Q: The target is an SMI1/KNR4 family protein from Bacillota, possibly a single domain of it: MGKIKELKERYLNLQPSDGVDNEVLANIQKTLNVKLPEDFYEIASFYSGGYLGGISNYSFSSNDDETNIINETIRLRNTVNLPLRYIVLSEPPESIIVMDTENIPSIMWCDAIEVTKLNDKSFISKPDEWDNYSDYFAQLIEDEEEDF

The starting design is a 74-residue minibinder: SLERRKKELFRQMEEIWQRYFVLRRDIFTELVAEGYDGLEPVIEALEGQVDAEDLARYLELREEYYAVQAEINQ

Co-folded model of the target and the binder:
Amino acid sequence: MGKIKELKERYLNLQPSDGVDNEVLANIQKTLNVKLPEDFYEIASFYSGGYLGGISNYSFSSNDDETNIINETIRLRNTVNLPLRYIVLSEPPESIIVMDTENIPSIMWCDAIEVTKLNDKSFISKPDEWDNYSDYFAQLIEDEEEDF
Amino acid sequence: SLERRKKELFRQMEEIWQRYFVLRRDIFTELVAEGYDGLEPVIEALEGQVDAEDLARYLELREEYYAVQAEINQ
Repeated sequence: MGKIKELKERYLNLQPSDGVDNEVLANIQKTLNVKLPEDFYEIASFYSGGYLGGISNYSFSSNDDETNIINETIRLRNTVNLPLRYIVLSEPPESIIVMDTENIPSIMWCDAIEVTKLNDKSFISKPDEWDNYSDYFAQLIEDEEEDF
Repeated sequence: SLERRKKELFRQMEEIWQRYFVLRRDIFTELVAEGYDGLEPVIEALEGQVDAEDLARYLELREEYYAVQAEINQ
């Protein structure tokens, strides 16, 4: 059984499937001018943001009723000069979680006050890091399962 | 366990954090963009703009969260 198929089974034990069509992901790529990794596409078939692992992740859909990856990434590009290769996945308490769409480690959970250090990675407080989105998603699943 | 307690505290912080998402998001990113270092200016900017009981509760949870984290790191 592949890693992402196992993660899907574990996710569905916790929450209903709430994925999006590939057109939603194509919209993210076109609007933000980034290329999303394959594991993000696979997980998006059953998960599209929302509460998981103790945090609220931004919606993959760009509808007007919710915070979403597109709007919040553009906001941070405009306000703190977030490098264009990043997308913003979540802003938990005093934190920002981003995906670097071009490099490994892909996922970084850093103190929000240090967001401007994503350019040269001169962090005083080292971010938590995951090599890829599926590793990060696995951590969210594990954190959610520990609450049971 | 300490990890379970830490996660419970963080979930409670998140609940309050989400009530004021737009306000604190905008304040925090503006202050970071202006070069402020540390959270005291953000907390000061929130005072008077958010429910006082919510802010007091958030700060209490925050203090306990970092205390538990320090115990874990020992």

How does it sit?

A: The structures and outcomes here are all computed, not measured. The binder's first helix lies across the target, with F10, M13 and W17 gathered around target P93. E14 hydrogen-bonds to target S56, while K7, R11 and R25 form salt bridges. L39 in the second helix and Y58 and R62 in the third meet target E94. This is the initial working design.

Q: Is the T29S, L39Y variant predicted to be a poorer binder than the working design?

A: No, about equivalent. Serine 29 trades contact with target L76 for T79 and a hydrogen bond to R75. The larger tyrosine keeps target E94 and reaches A112 and I113. Neither mutation is kept.

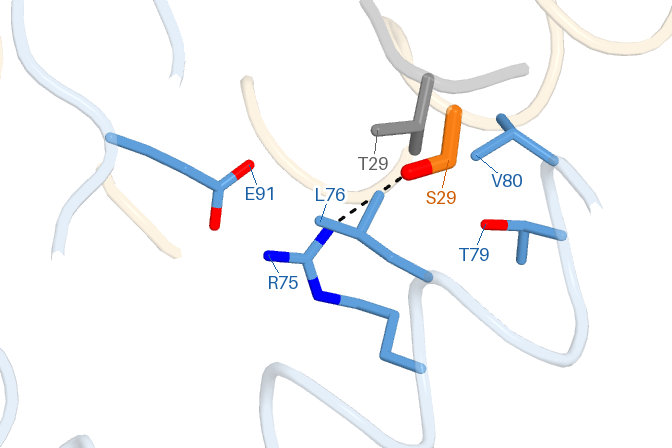
T29S near target R75, L76 and T79, with the old side chain gray, the new one orange and target residues blue. These views use one predicted model apiece and draw its polar contacts as dashes; the text goes by what most predictions agree on, which may be fewer bonds.

Q: What is the predicted effect of E14Q on binding?

A: Decline. Glutamate rests against target I55 and P93 and hydrogen-bonds to both the side chain and backbone of S56. Glutamine keeps only P93, so losing that polar anchor probably explains the drop.

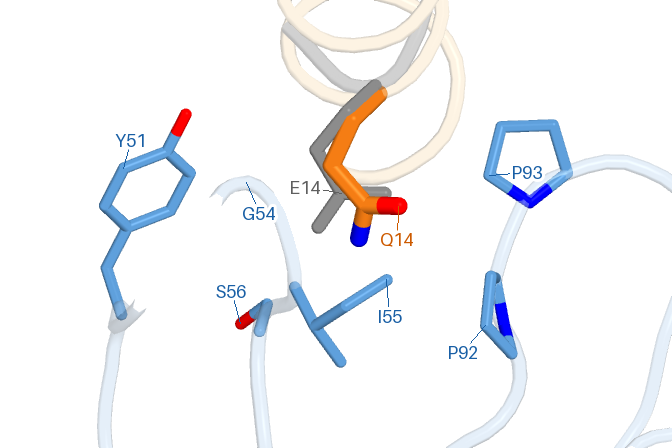
E14Q beside target I55, S56 and P93.

Q: Should the M13I, F21Y variant match, exceed or fall short of the working design's binding?

A: It is predicted to fall far short. Isoleucine still touches target P93, and tyrosine adds a hydrogen bond to target Y58. But binder E14 loses target I55 and the S56 backbone, suggesting a disturbed fit. Neither mutation can be blamed alone.

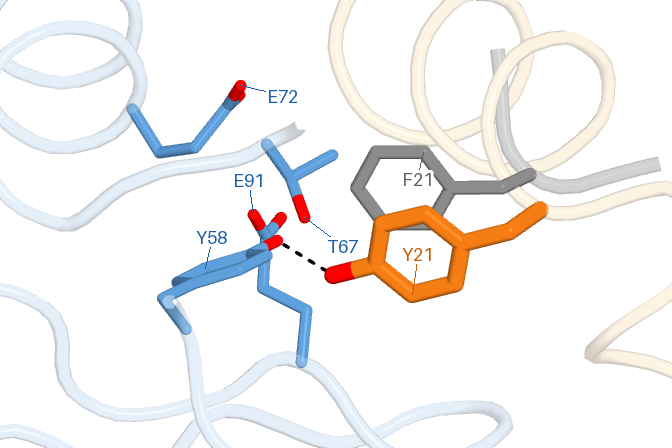
F21Y among target Y58, T67 and E91.

Q: Is F28K expected to weaken binding?

A: Yes, greatly. Phenylalanine in the first helix lies against target A112 and I113. Lysine gains a salt bridge to target E91 but sits near positively charged R75, and the binder shifts. Charge seems a poor substitute for nonpolar contact here.

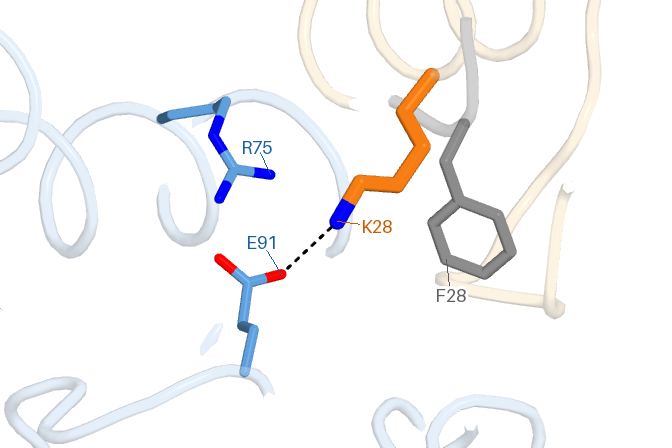
F28K near target R75 and E91, with the old binder overlaid on the new pose.

Q: What is the prediction for R62S?

A: Decline. Arginine lies along target E94 and pairs with its charge. The short, neutral serine offers only a hydrogen bond, apparently too little to compensate.

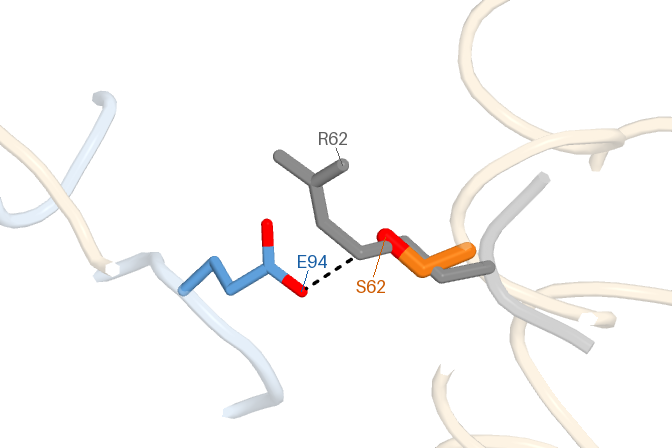
R62S beside target E94.

Q: How does predicted binding compare for the F10D, D37G variant?

A: It falls far short, with no reliable placement on the target. F10 nestles among target I55, P92, P93 and W109, whereas loop residue D37 only grazes I113. Putting a charge in that hydrophobic patch is the likelier cause, though the mutations are not separated.

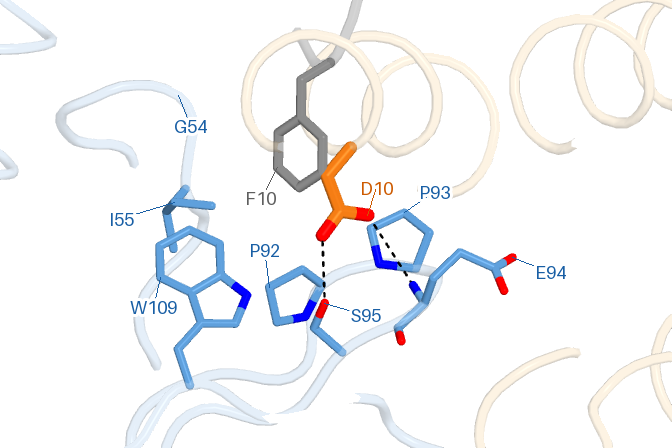
F10D with target I55, P92, P93 and W109.

Q: Does Y58E give a poorer predicted binder?

A: Yes, far poorer, and the bound arrangement becomes uncertain. The binder's tyrosine hydrogen-bonds to target E94. Glutamate may repel that residue, and losing the ring may also loosen the binder's helices.

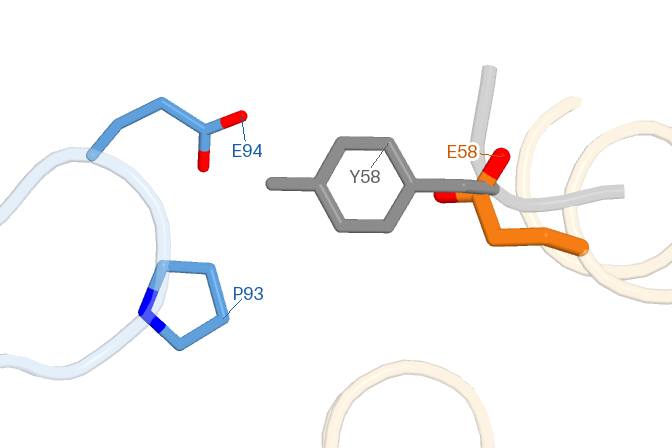
Binder Y58E near target P93 and E94.

Q: Sum up the predicted effect of V32T with Q69R.

A: Improvement. Valine in the first helix only skims the target around I113, while threonine settles against V80. In the third helix, Q69 has no lasting partner, but the longer, positive arginine forms a salt bridge with target D111. Either may contribute, and both enter the working design.

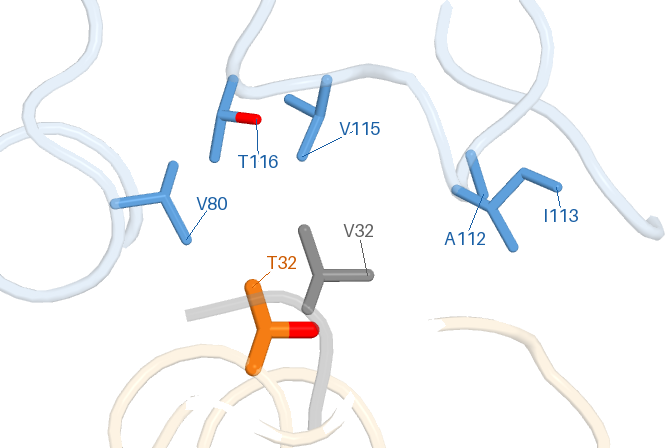
V32T near target V80, I113 and V115.

Q: Is the M13Y, R25L variant expected to retain that binding?

A: No, it falls far short. Tyrosine touches target P93 but loses methionine's contact with E94. Leucine gives up arginine's salt bridge to target E72 and hardly reaches the surface. Either loss could matter.

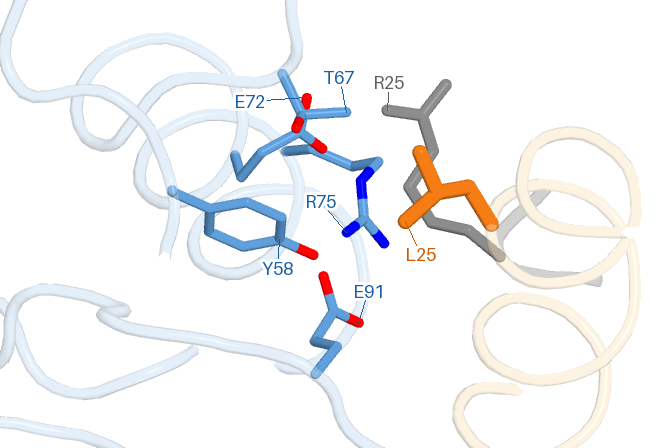
R25L near target E72, R75 and E91.

Q: Is the R25Y, G38L variant a poorer binder in the predictions?

A: No, roughly equal. Tyrosine loses the bridge to target E72 but stays against R75 without arginine's like charge, which may balance out. Leucine in the loop finds no stable contact. Neither is kept.

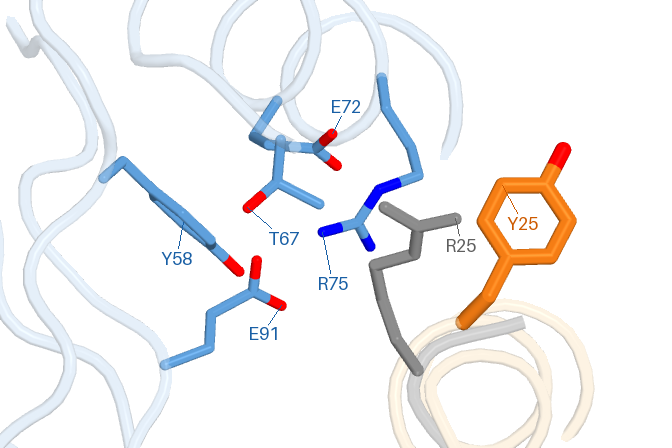
R25Y near target E72 and R75.

Q: What change in binding is predicted for L39F?

A: Negligible. Phenylalanine keeps leucine's contact with target E94 but loses I113. As with tyrosine earlier, a ring seems to fit without benefit, and leucine stays.

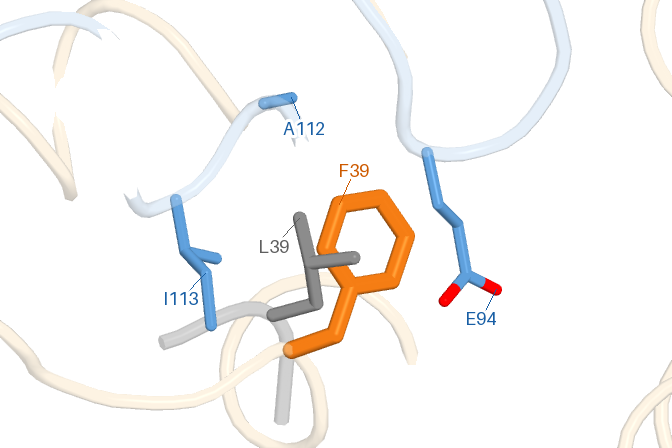
L39F near target E94, A112 and I113.

Q: Does Y66N retain, exceed or fall short of the working design's predicted binding?

A: It falls short. In the working design, this third-helix tyrosine leans on target E94 and hydrogen-bonds to it. Asparagine is polar too, but probably too short, and makes no persistent contact.

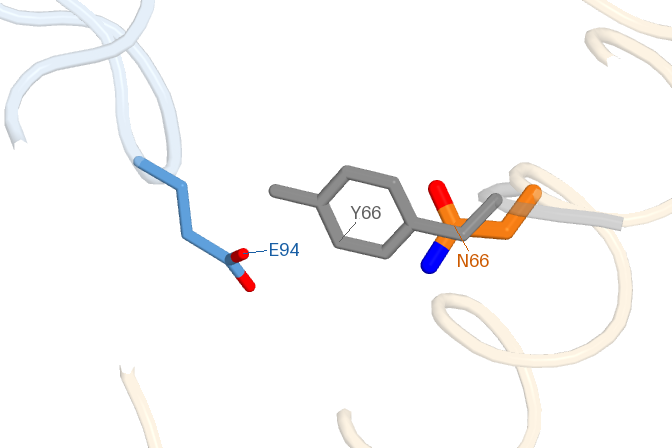
Y66N beside target E94.

Q: Is weaker binding predicted for the M13Y, D37E variant?

A: Yes, much weaker. Tyrosine 13 again loses target E94, as does binder Y66, while glutamate 37 stays clear of the target. Both M13Y variants fare badly, suggesting the ring fits poorly here, though it never appears alone.

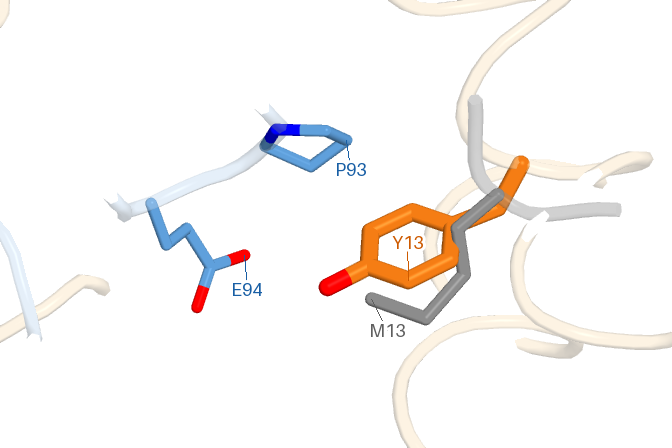
M13Y beside target P93 and E94.

Q: Give a word for the predicted effect of F10M with E14N.

A: Improvement. Flexible methionine keeps target P93 and W109 and exchanges P92 for I55. Asparagine holds target I55 and P93 and, unlike glutamine earlier, hydrogen-bonds to S56, replacing glutamate's bond to its backbone. The credit cannot be divided, and both join the working design.

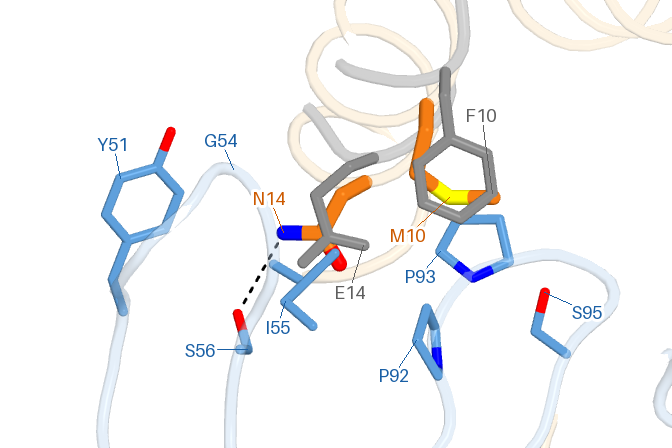
E14N and F10M near target I55, S56 and P93.

Q: Where does T29E leave predicted binding?

A: About level. Threonine hydrogen-bonds to target R75 and touches T79, while glutamate engages neither steadily. The contacts don't explain why this costs so little. Threonine stays.

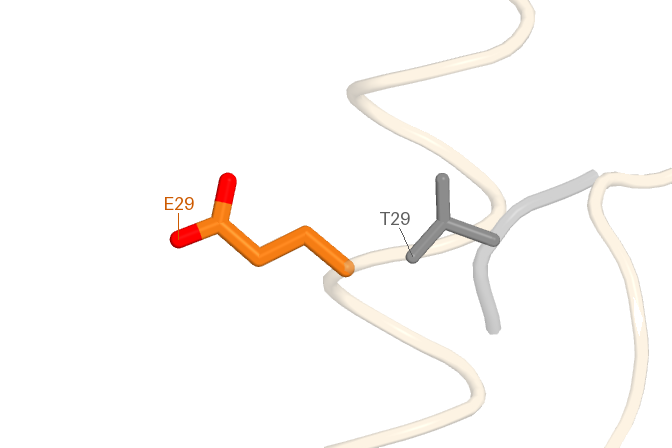
T29E, with the old binder overlaid on the new pose and no target residue near enough to draw.

Q: Is R11A expected to make a poorer binder?

A: No, a comparable one. Alanine loses the salt bridge to target D147 but still touches G54. Binder E8 also escapes the like charge of target D147 and meets F148, perhaps offsetting the loss. The mutation is not adopted.

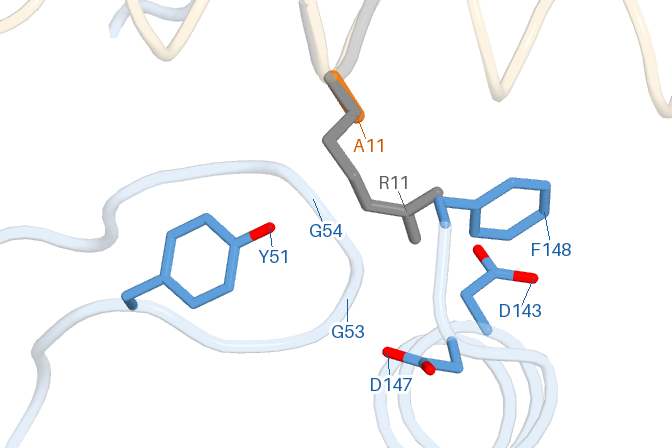
R11A near target G54, D147 and F148.

Q: And the predicted consequence of F28W?

A: Improvement. Phenylalanine by now touches only target A112, whereas tryptophan spans L76 and V115, and binder T32 moves from target V80 to T79. The broader ring probably covers this hydrophobic surface better. It joins the working design.

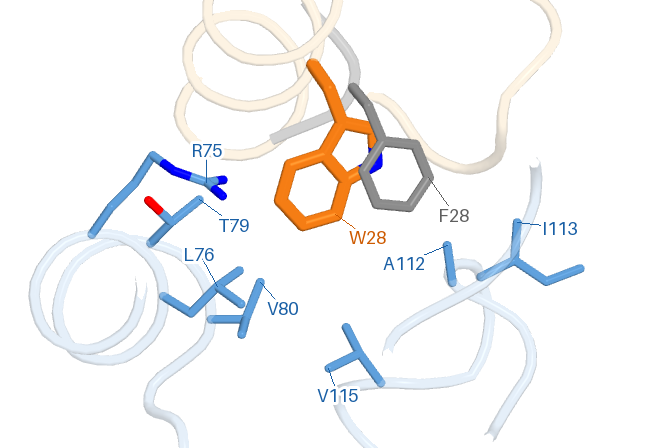
F28W among target L76, A112 and V115.

Q: Is L39K predicted to match, exceed or fall short of that binding?

A: It falls short. Leucine sits against target E94 and I113. Lysine forms no salt bridge with E94 and merely brushes I113, while binder W28 loses target V115. Since leucine and both rings are tolerated, the position seems to prefer hydrophobic bulk.

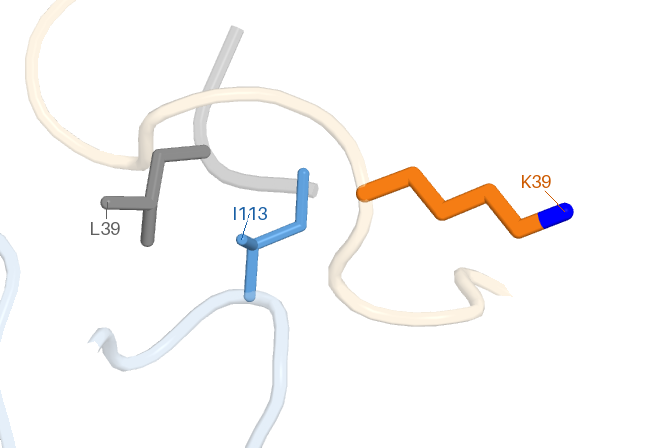
L39K near target I113, with the old binder overlaid on the new pose.

Q: Which design comes out best overall?

A: The one carrying F10M, E14N, F28W, V32T and Q69R. It has a confidently modelled interface and is predicted to bind far better than the start: SLERRKKELMRQMNEIWQRYFVLRRDIWTELTAEGYDGLEPVIEALEGQVDAEDLARYLELREEYYAVRAEINQ

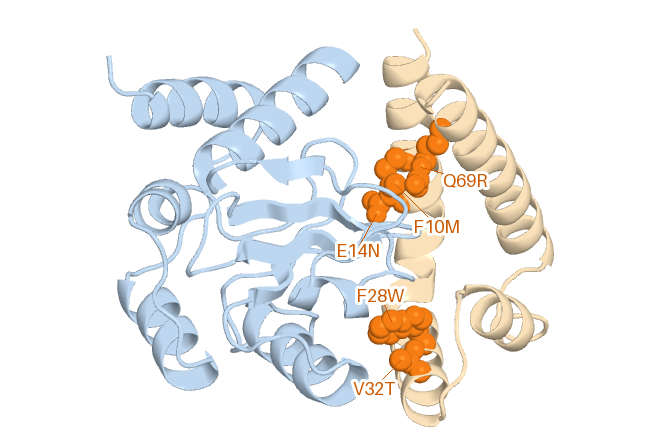
The final complex, with the target pale blue, the binder pale orange and side chains that differ from the start as orange spheres.

Q: What does this target want from a binder?

A: The predictions favor nonpolar side chains around target I55, P93 and W109, with methionine or phenylalanine at binder position 10 and methionine at 13. Position 14 suits a residue that hydrogen-bonds to target S56. A large aromatic at 28, best of all tryptophan, covers target L76 and V115, and 39 takes leucine or a ring.

Around target E94, the predictions favor keeping binder Y58, R62 and Y66. Threonine at 32 and arginine at 69, the latter reaching target D111, help as a pair. Positions 11 and 29 are more forgiving.

They argue against lysine at 28 or 39, glutamate at 58, glutamine at 14 and short replacements at 62 or 66. Aspartate at 10 and tyrosine at 13 also look unfavorable, though each appears only alongside another mutation.